Researcher: The target is a SnoaL-like polyketide cyclase from Pseudomonadota: MSNATLDANKALVLAHYDAVTNRLDPDAIRAQLASDFFDHAAGKRMSAEEVIAHATALHETFADLSAVAECLVAERDIVAGRFVWRGRHRSPWRGIAPTGRHVEFRGMTFWRIHDGKISERWAEIDFVDLERQLKD

The starting antibody Fv, numbered sequentially along each chain, is: VH: EVQLQQFGAELVKPGASVKISCKASGYKSSLFNVDWVKQSHGKSLEWIGDIRALFGKIVYNQKFKGKATLTVDKSSSTAYMELRSLTSEDTAIYYCARYPALGIGHWGQGTSVTVSS VL: DIVMTQSPSSLSVSAGEKVTMSCKSSQSLYRSNYLRLLLAWYQQKPGQPPKLLISGASIRASGVPDRFTGSGSGTDFTLTISSVQAEDLAVYYCQNSYFNLITFGAGTKLELK

Here is the predicted structure of the unmutated complex.
């Protein structure tokens, strides 16, 4: 895998985070995902429309939602990163009524890239820490 | 295809305000995101800020806070930028643009604003 | 705040020549391979809005000819035109999108002799 390909794969993942969390851009999301995209964190295939619905719900739940890469690496067809999300809790989330609190939480994600599209996702996101912030 | 339509010219007096428009077409969804960029004659591009139509989130370049106000009318798919307290330093071409993926891929034709007594 | 420094401010060349122009970012706190993914190049012909040429430091936008090549790492980036054509007369801008804050360089003007 050439360095140019690894850079393109990392750029695709950054663009996807921008489309999902920073700007909420459904057309970009549709362009970025493979037709057979599989989200291992959800345990299923997800269509671009299902990803858009999830992104929309995140923006409804957290005002001023953003995500920033803290570390991003690539090897072969895999991109891995540590991301930090920020927002303000304004709608119910996992049974927790809106708190108005500002939150900051992190996750580790892995992505497989096939033919310039995102084909698979793995994620471990610290939702325990998020829940703690919302309950405290 | 996404297209951004701007009108070509505004002539305004110092101290006044101007509101310029950017009409978007070709979007597959009702969501609409717009960046604004200033270009003075013979000078570089300056990013003013962006507005995200779904939730009205606005990010400004600090230089333009208090000078520019960004709004959107979702029903007409039109973004607006109001510039207030105009001076000769505000004389420029103002572009609306769309930022799809780590770069601004679609640009309007620009609106020329001339501030003259 | 990130400052994008472009050099030279202008170039005057003959058709068919190779040109190289530079863009340097003031940002020193970020990993070099990550930082380059936030860099774009634009071409602006007289009387026209800017047009995206390169994203991710080296990824040509759709319809951009192969003679345009972006490269670089760390804070130092270049745009190369391998054989300049008359239609390449323009000002070229680099742009960084660090944390969704967009900063442009001052531009490099390309002229034909």
């Amino acid at each position: 895998m050439s360095n140019a390909t690894l850079d393109a794969n990392k750029a695709l993942v950054l663009a996807h985070y921008d489309a999902v969390t920073n700007r909420l851009d459904p057309d970009a999301i549709r362009a970025q995902l493979a037709s057979d995209f599989f989200d291992h964190a959800a345990g299923k295939r997800m269509s671009a429309e299902e990803v858009i619905a999830h992104a929309t719900a995140l923006h409804e739940t957290f005002a001023d939602l953003s995500a920033v890469a803290e570390c991003l690496v690539a090897e072969r067809d895999i991109v891995a990163g540590r991301f930090v999300w920020r927002g303000r809790h304004r709608s119910p989330w996992r049974g927790i009524a809106p708190t108005g609190r500002h939150v900051e939480f992190r996750g580790m994600t892995f992505w497989r890239i096939h033919d310039g599209k995102i084909s698979e996702r793995w994620a471990e996101i610290d939702f325990v820490d998020l829940e703690r912030q919302l309950k405290d | 295809e996404v297209q951004l339509q701007q009108f070509g010219a505004e002539l305004v007096k110092p101290g006044a305000s101007v509101k310029i428009s950017c009409k978007a077409s070709g979007y597959k969804s009702s969501l609409f995101n717009v960046d604004w960029v200033k270009q003075s004659h013979g000078k570089s591009l300056e990013w003013i800020g962006d507005i995200r139509a779904l939730f009205g989130k606005i990010v400004y370049n600090q230089k333009f806070k208090g000078k520019a106000t960004l709004t959107v009318d979702k029903s007409s798919s039109t973004a607006y930028m109001e510039l207030r307290s105009l001076t000769s330093e505000d004389t420029a071409i103002y572009y609306c643009a769309r930022y799809p993926a780590l770069g601004i891929g679609h640009w309007g034709q620009g609106t020329s604003v001339t501030v003259s007594s | 705040d990130i400052v994008m420094t472009q050099s030279p401010s202008s170039l005057s060349v003959s058709a068919g020549e190779k040109v190289t122009m530079s863009c340097k970012s003031s940002q020193s706190l970020y990993r070099s391979n990550y930082l380059r993914l936030l860099l774009a190049w634009y071409q602006q012909k007289p009387g026209q809005p800017p047009k995206l040429l390169i994203s991710g430091a080296s990824i040509r936008a759709s319809g951009v000819p192969d003679r345009f090549t972006g490269s670089g790492s760390g804070t130092d980036f270049t745009l190369t035109i391998s054989s300049v054509q008359a239609e390449d007369l323009a000002v070229y801008y680099c742009q960084n999108s660090y944390f969704n804050l967009i900063t442009f360089g001052a531009g490099t003007k390309l002229e034909l002799k």

Modeller: Every effect rests on a prediction model's interface score, so structures and outcomes alike are computed, not measured.

Researcher: What does VH K28T+L31G do?

Modeller: It scores above the start and becomes the working design. In CDR-H1, K28 only grazes target D27 and R30, whereas T28 makes a backbone hydrogen bond to D27. G31 gives up most of the leucine's contact with target P26. The new bond may outweigh that loss, but neither change is tested alone.

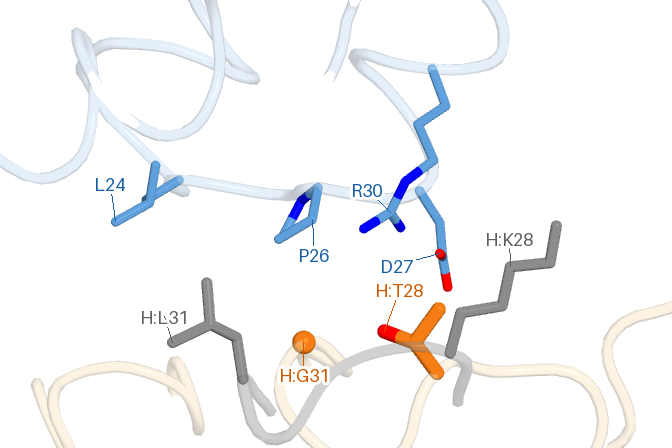
VH K28T+L31G near target P26, D27 and R30, with old side chains gray, new ones orange and target residues blue. These views use one predicted model apiece and draw its polar contacts as dashes; only those that persist from model to model count as bonds in the text.

Researcher: How about VH L102W with VL S58F?

Modeller: Predicted binding is weaker, so neither is kept. In CDR-H3, the tryptophan trades leucine's contact with target L14 for A8 and L12, while VL F58 settles against target D7. Elsewhere, hydrogen bonds to target A69 and N22 disappear, suggesting that the added bulk shifts the binder.

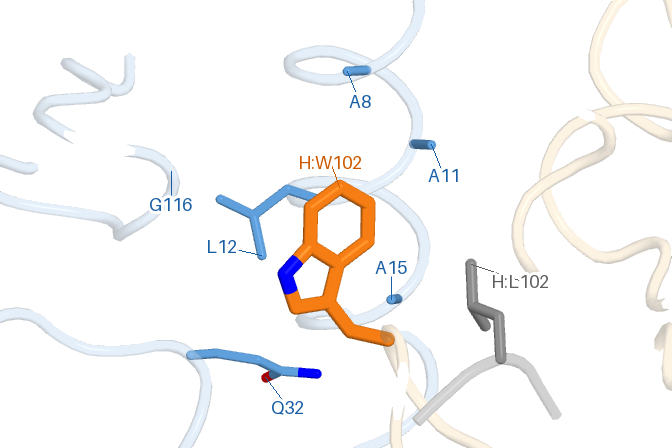
VH L102W near target A8, A11 and L12, with the old binder superposed on the new pose.

Researcher: And VH G31R+P100V with VL L37H?

Modeller: This mutant scores far below the working design and is dropped. VH G31 and P100 lightly touch the region around target D25, while VL L37 rests against target D7, K10 and L14. The mutant cannot be placed reliably, so contacts cannot identify the damaging change.

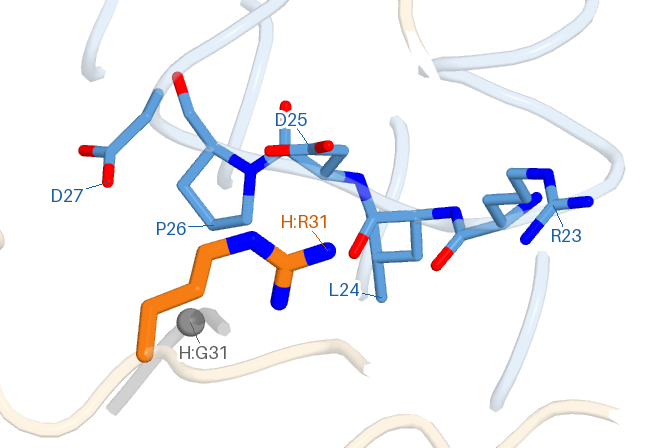
VH G31R, overlaid on the earlier pose, near target D25, P26 and D27.

Researcher: What happens with VL R31Y?

Modeller: It is predicted to be deleterious, and the arginine stays. This CDR-L1 position has no lasting target contact until the tyrosine reaches target E70. That added contact does not explain the decline.

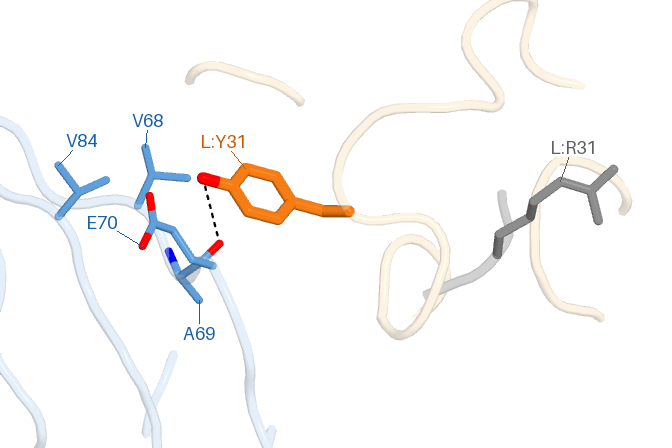
VL R31Y near target V68, A69 and E70, with the old binder superposed on the new pose.

Researcher: What about VH Y99I with VL Y30R+Y34I?

Modeller: The combination is predicted to be neutral and is not adopted. VH I99 largely loses the ring's contact with target R23, and VL position 30 stays unengaged. VL I34 still lies against target A69 and L72 but lacks the tyrosine's hydrogen bond to the A69 backbone. VH L102 also leaves target L14. These contacts seem dispensable in this combination.

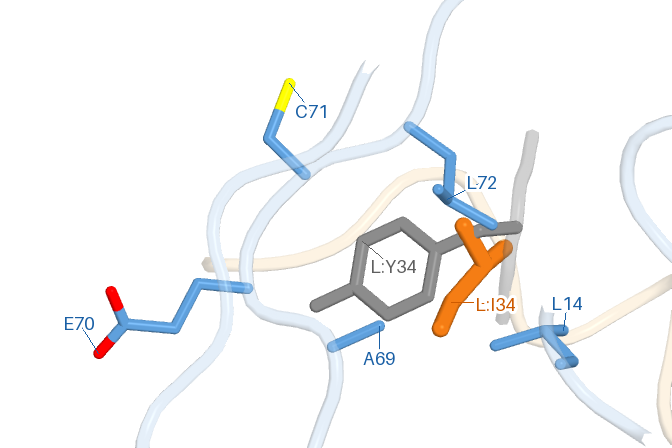
VL Y34I beside target A69, C71 and L72.

Researcher: How does VH R98Y fare?

Modeller: It scores level with the working design, which keeps R98. The CDR-H3 salt bridge to target D25 gives way to a hydrogen bond and close contact with the same aspartate, and VH Y27 gains contact with target D27. Together these may compensate for the lost charge pair.

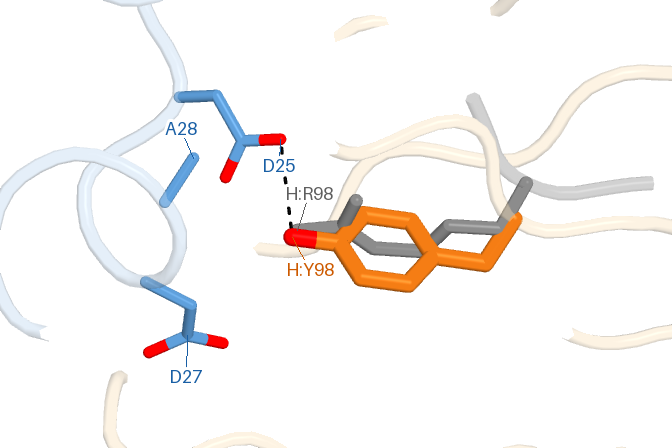
VH R98Y beside target D25, D27 and A28.

Researcher: And VL Y34K?

Modeller: Predicted binding is far weaker, so it is discarded. The tyrosine sits against target A69 and L72 and bonds to the A69 backbone, while the lysine mutant has no dependable docking arrangement. Since isoleucine is tolerated in an earlier combination, charge on a nonpolar patch is a likelier cause than the missing bond.

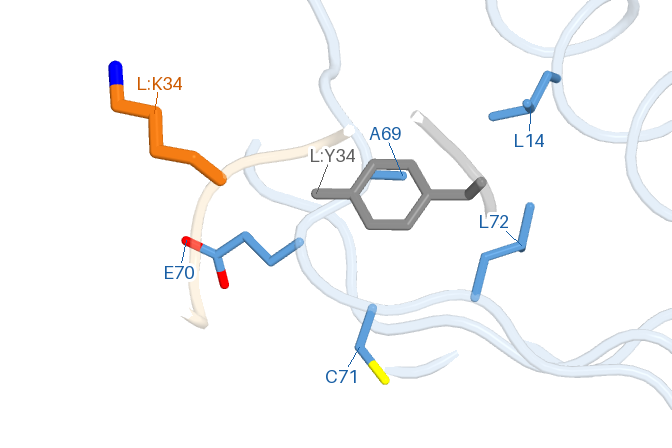
VL Y34K, overlaid on the earlier pose, near target A69 and L72.

Researcher: What does VL Y30A+Y34I+L38Y do?

Modeller: It is superior by the score, and all these CDR-L1 changes enter the working design. Position 30 remains unengaged. I34 gives up the backbone bond but touches target C71 as well as A69 and L72. Y38 reaches target L14, where the leucine has no stable contact. Broader nonpolar coverage plausibly helps, though no single change can take the credit.

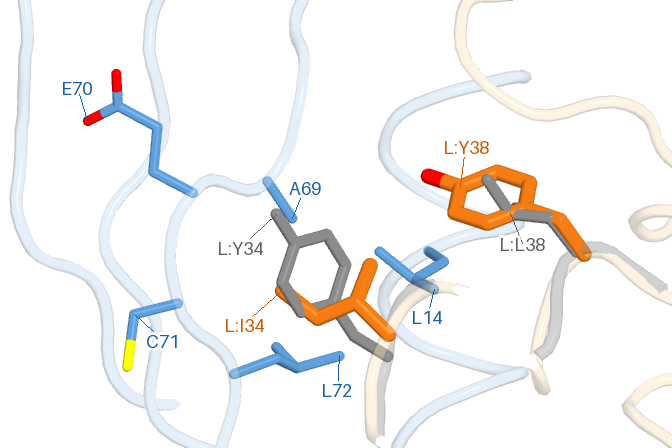
VL Y34I+L38Y near target L14, A69, C71 and L72.

Researcher: How about VH Y27K+G31W?

Modeller: Predicted binding is about the same, and neither is retained. Lysine, like tyrosine, only skims target D27. W31 finds no consistent partner, where glycine brushes target P26. VH T28 loses its backbone bond to target D27 without an evident net cost.

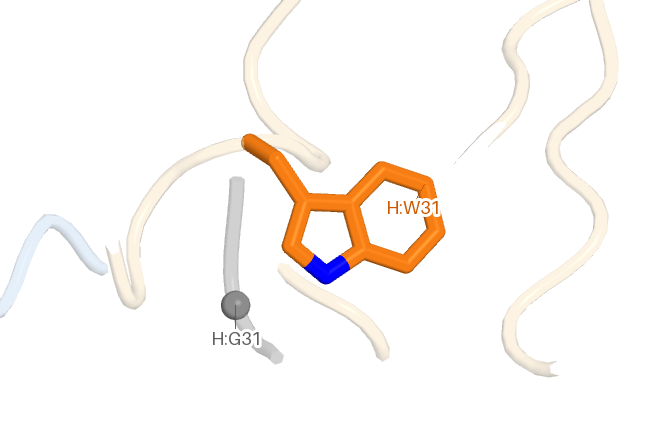
VH G31W, with the old binder superposed on the new pose and no target residue near enough to draw.

Researcher: And VH Y27N+G31Y?

Modeller: That pair is inferior by the score and is left out. N27 only brushes target D27 and R30, while Y31 makes fuller contact with target P26 than glycine does. The VH T28 backbone bond goes again, and now VH F55 also leaves target L24. That further loss may distinguish it from the previous mutant.

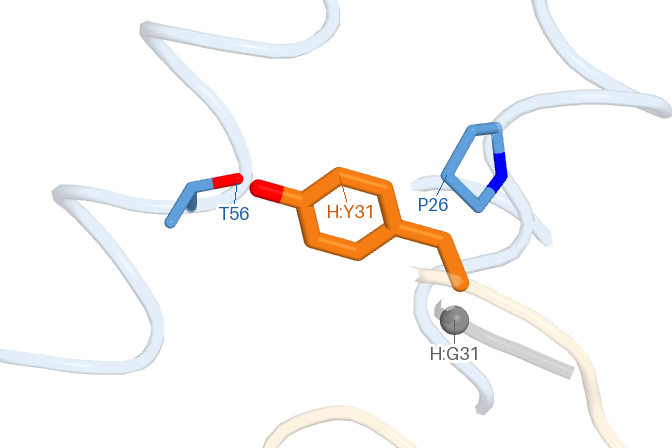
VH G31Y near target P26 and T56.

Researcher: What happens with VH R52K+Y99F?

Modeller: It scores below the working design, which stands. Both new side chains still flank target R23. In CDR-H2, K52 avoids the close approach of like charges but loses arginine's hydrogen bond to the target N22 backbone. That bond may matter more than the repulsion, though removing the Y99 hydroxyl could contribute.

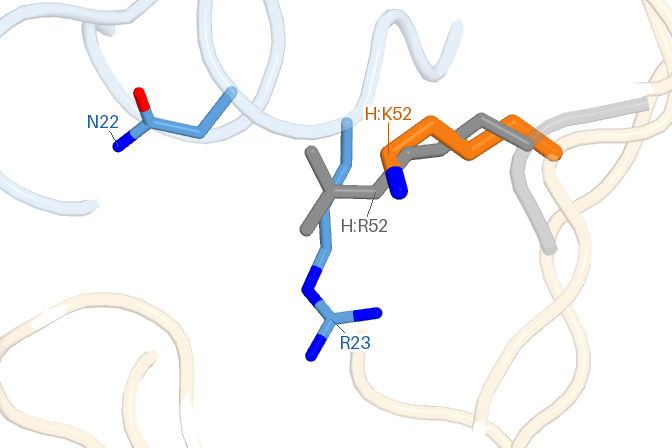
VH R52K beside target N22 and R23.

Researcher: How does VH F55L fare?

Modeller: It is predicted to be beneficial and joins the working design. The CDR-H2 phenylalanine touches target L24, T56, H59 and E60, while leucine keeps just L24 and H59. A smaller nonpolar side chain may fit there without crowding the polar neighbours.

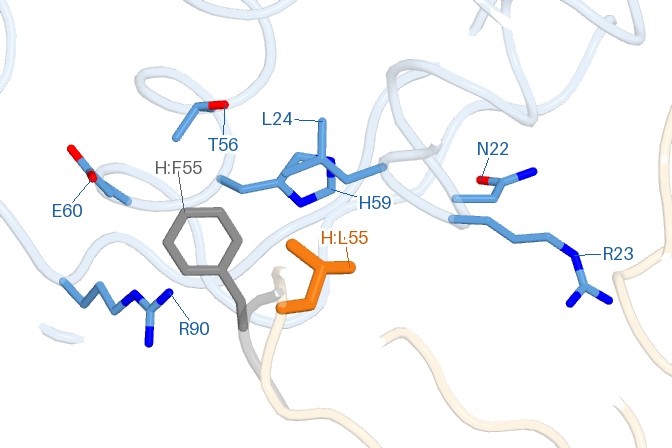
VH F55L near target L24, T56, H59 and E60.

Researcher: What about VH D35E+R52W+Y99L?

Modeller: This mutant is far inferior by the score and is set aside. E35 keeps the negative charge but loses the salt bridge to target R23. W52 leans on target N22, R23 and H59 without arginine's bond to N22, while L99 stays against R23 and adds a backbone hydrogen bond. Disrupting the polar network around R23 is a plausible cause, but the changes cannot be separated.

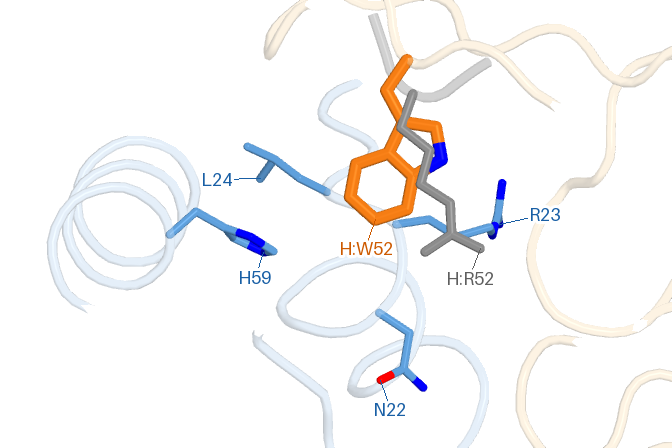
VH R52W near target N22, R23 and H59.

Researcher: And VH T28R with VL L37K?

Modeller: Predicted binding is much weaker, so both are rejected. VH R28 touches target R30 but loses threonine's hydrogen bonds to D27 and R30. VL K37 still meets target L14 and gains a salt bridge to D7, yet brings its charge near target K10. VL N33 also loses its bond to the target L72 backbone, and VL I34 slips off target A69 and C71. The new charge pair apparently cannot offset all this.

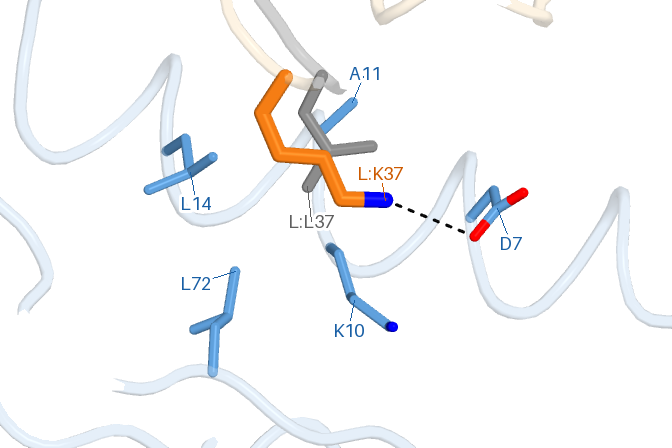
VL L37K near target D7, K10 and L14.

Researcher: What does VH N33H do?

Modeller: It is predicted to be deleterious, and the asparagine stays. This CDR-H1 residue bonds to the backbone of target R23. Histidine keeps that bond, adds one to the target L24 backbone and presses against R23 and D25, but VL N100 loses contact with target N22. The larger ring may disturb the neighbouring fit.

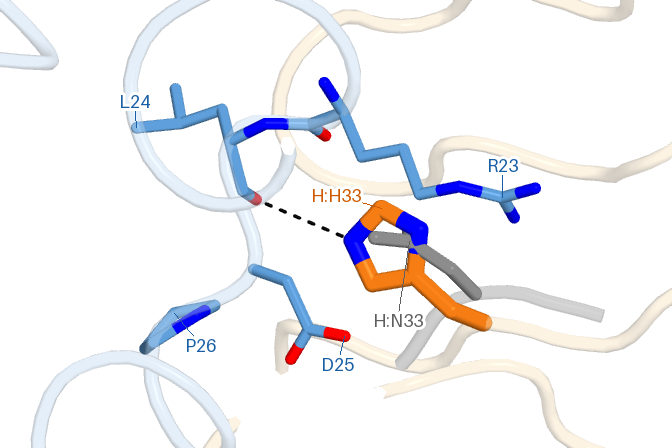
VH N33H beside target R23, L24 and D25.

Researcher: Which design is best overall?

Modeller: The one carrying VH K28T+L31G+F55L and VL Y30A+Y34I+L38Y, which scores far above the start and has a confidently predicted interface: VH: EVQLQQFGAELVKPGASVKISCKASGYTSSGFNVDWVKQSHGKSLEWIGDIRALLGKIVYNQKFKGKATLTVDKSSSTAYMELRSLTSEDTAIYYCARYPALGIGHWGQGTSVTVSS VL: DIVMTQSPSSLSVSAGEKVTMSCKSSQSLARSNILRLYLAWYQQKPGQPPKLLISGASIRASGVPDRFTGSGSGTDFTLTISSVQAEDLAVYYCQNSYFNLITFGAGTKLELK

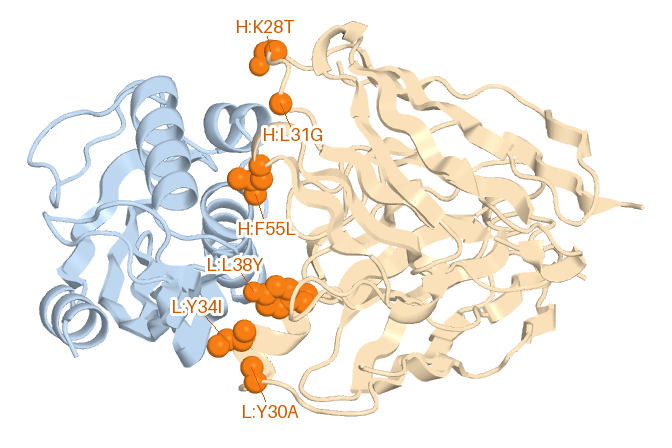
The final complex, with the target pale blue, the binder pale orange and side chains that differ from the start as orange spheres.

Researcher: What does this target want from a binder?

Modeller: The predictions favor a polar network around target R23, with salt bridges from VH D35 and D50, backbone-directed hydrogen bonds from VH N33 and R52, and VH Y99 alongside. Nearby, they favor a small hydrogen-bonding residue, VH T28, facing target D27 and R30. Target D25 accepts either arginine or tyrosine at VH 98.

Elsewhere they favor well-fitted hydrophobic side chains: VH L55 on target L24 and H59, VL I34 along the target strand from A69 to L72, and VH L102 with VL L37 and Y38 around target L14. Salt bridges from VL R36 to target D7 and VH K57 to target D64 are modelled but never varied.

The predictions argue against lysine at VL 34, tyrosine at VL 31 and histidine at VH 33. Less directly, since those changes come in combinations, they disfavor replacing VL L37 with a polar or charged residue, enlarging VH L102 or rebuilding the network around target R23.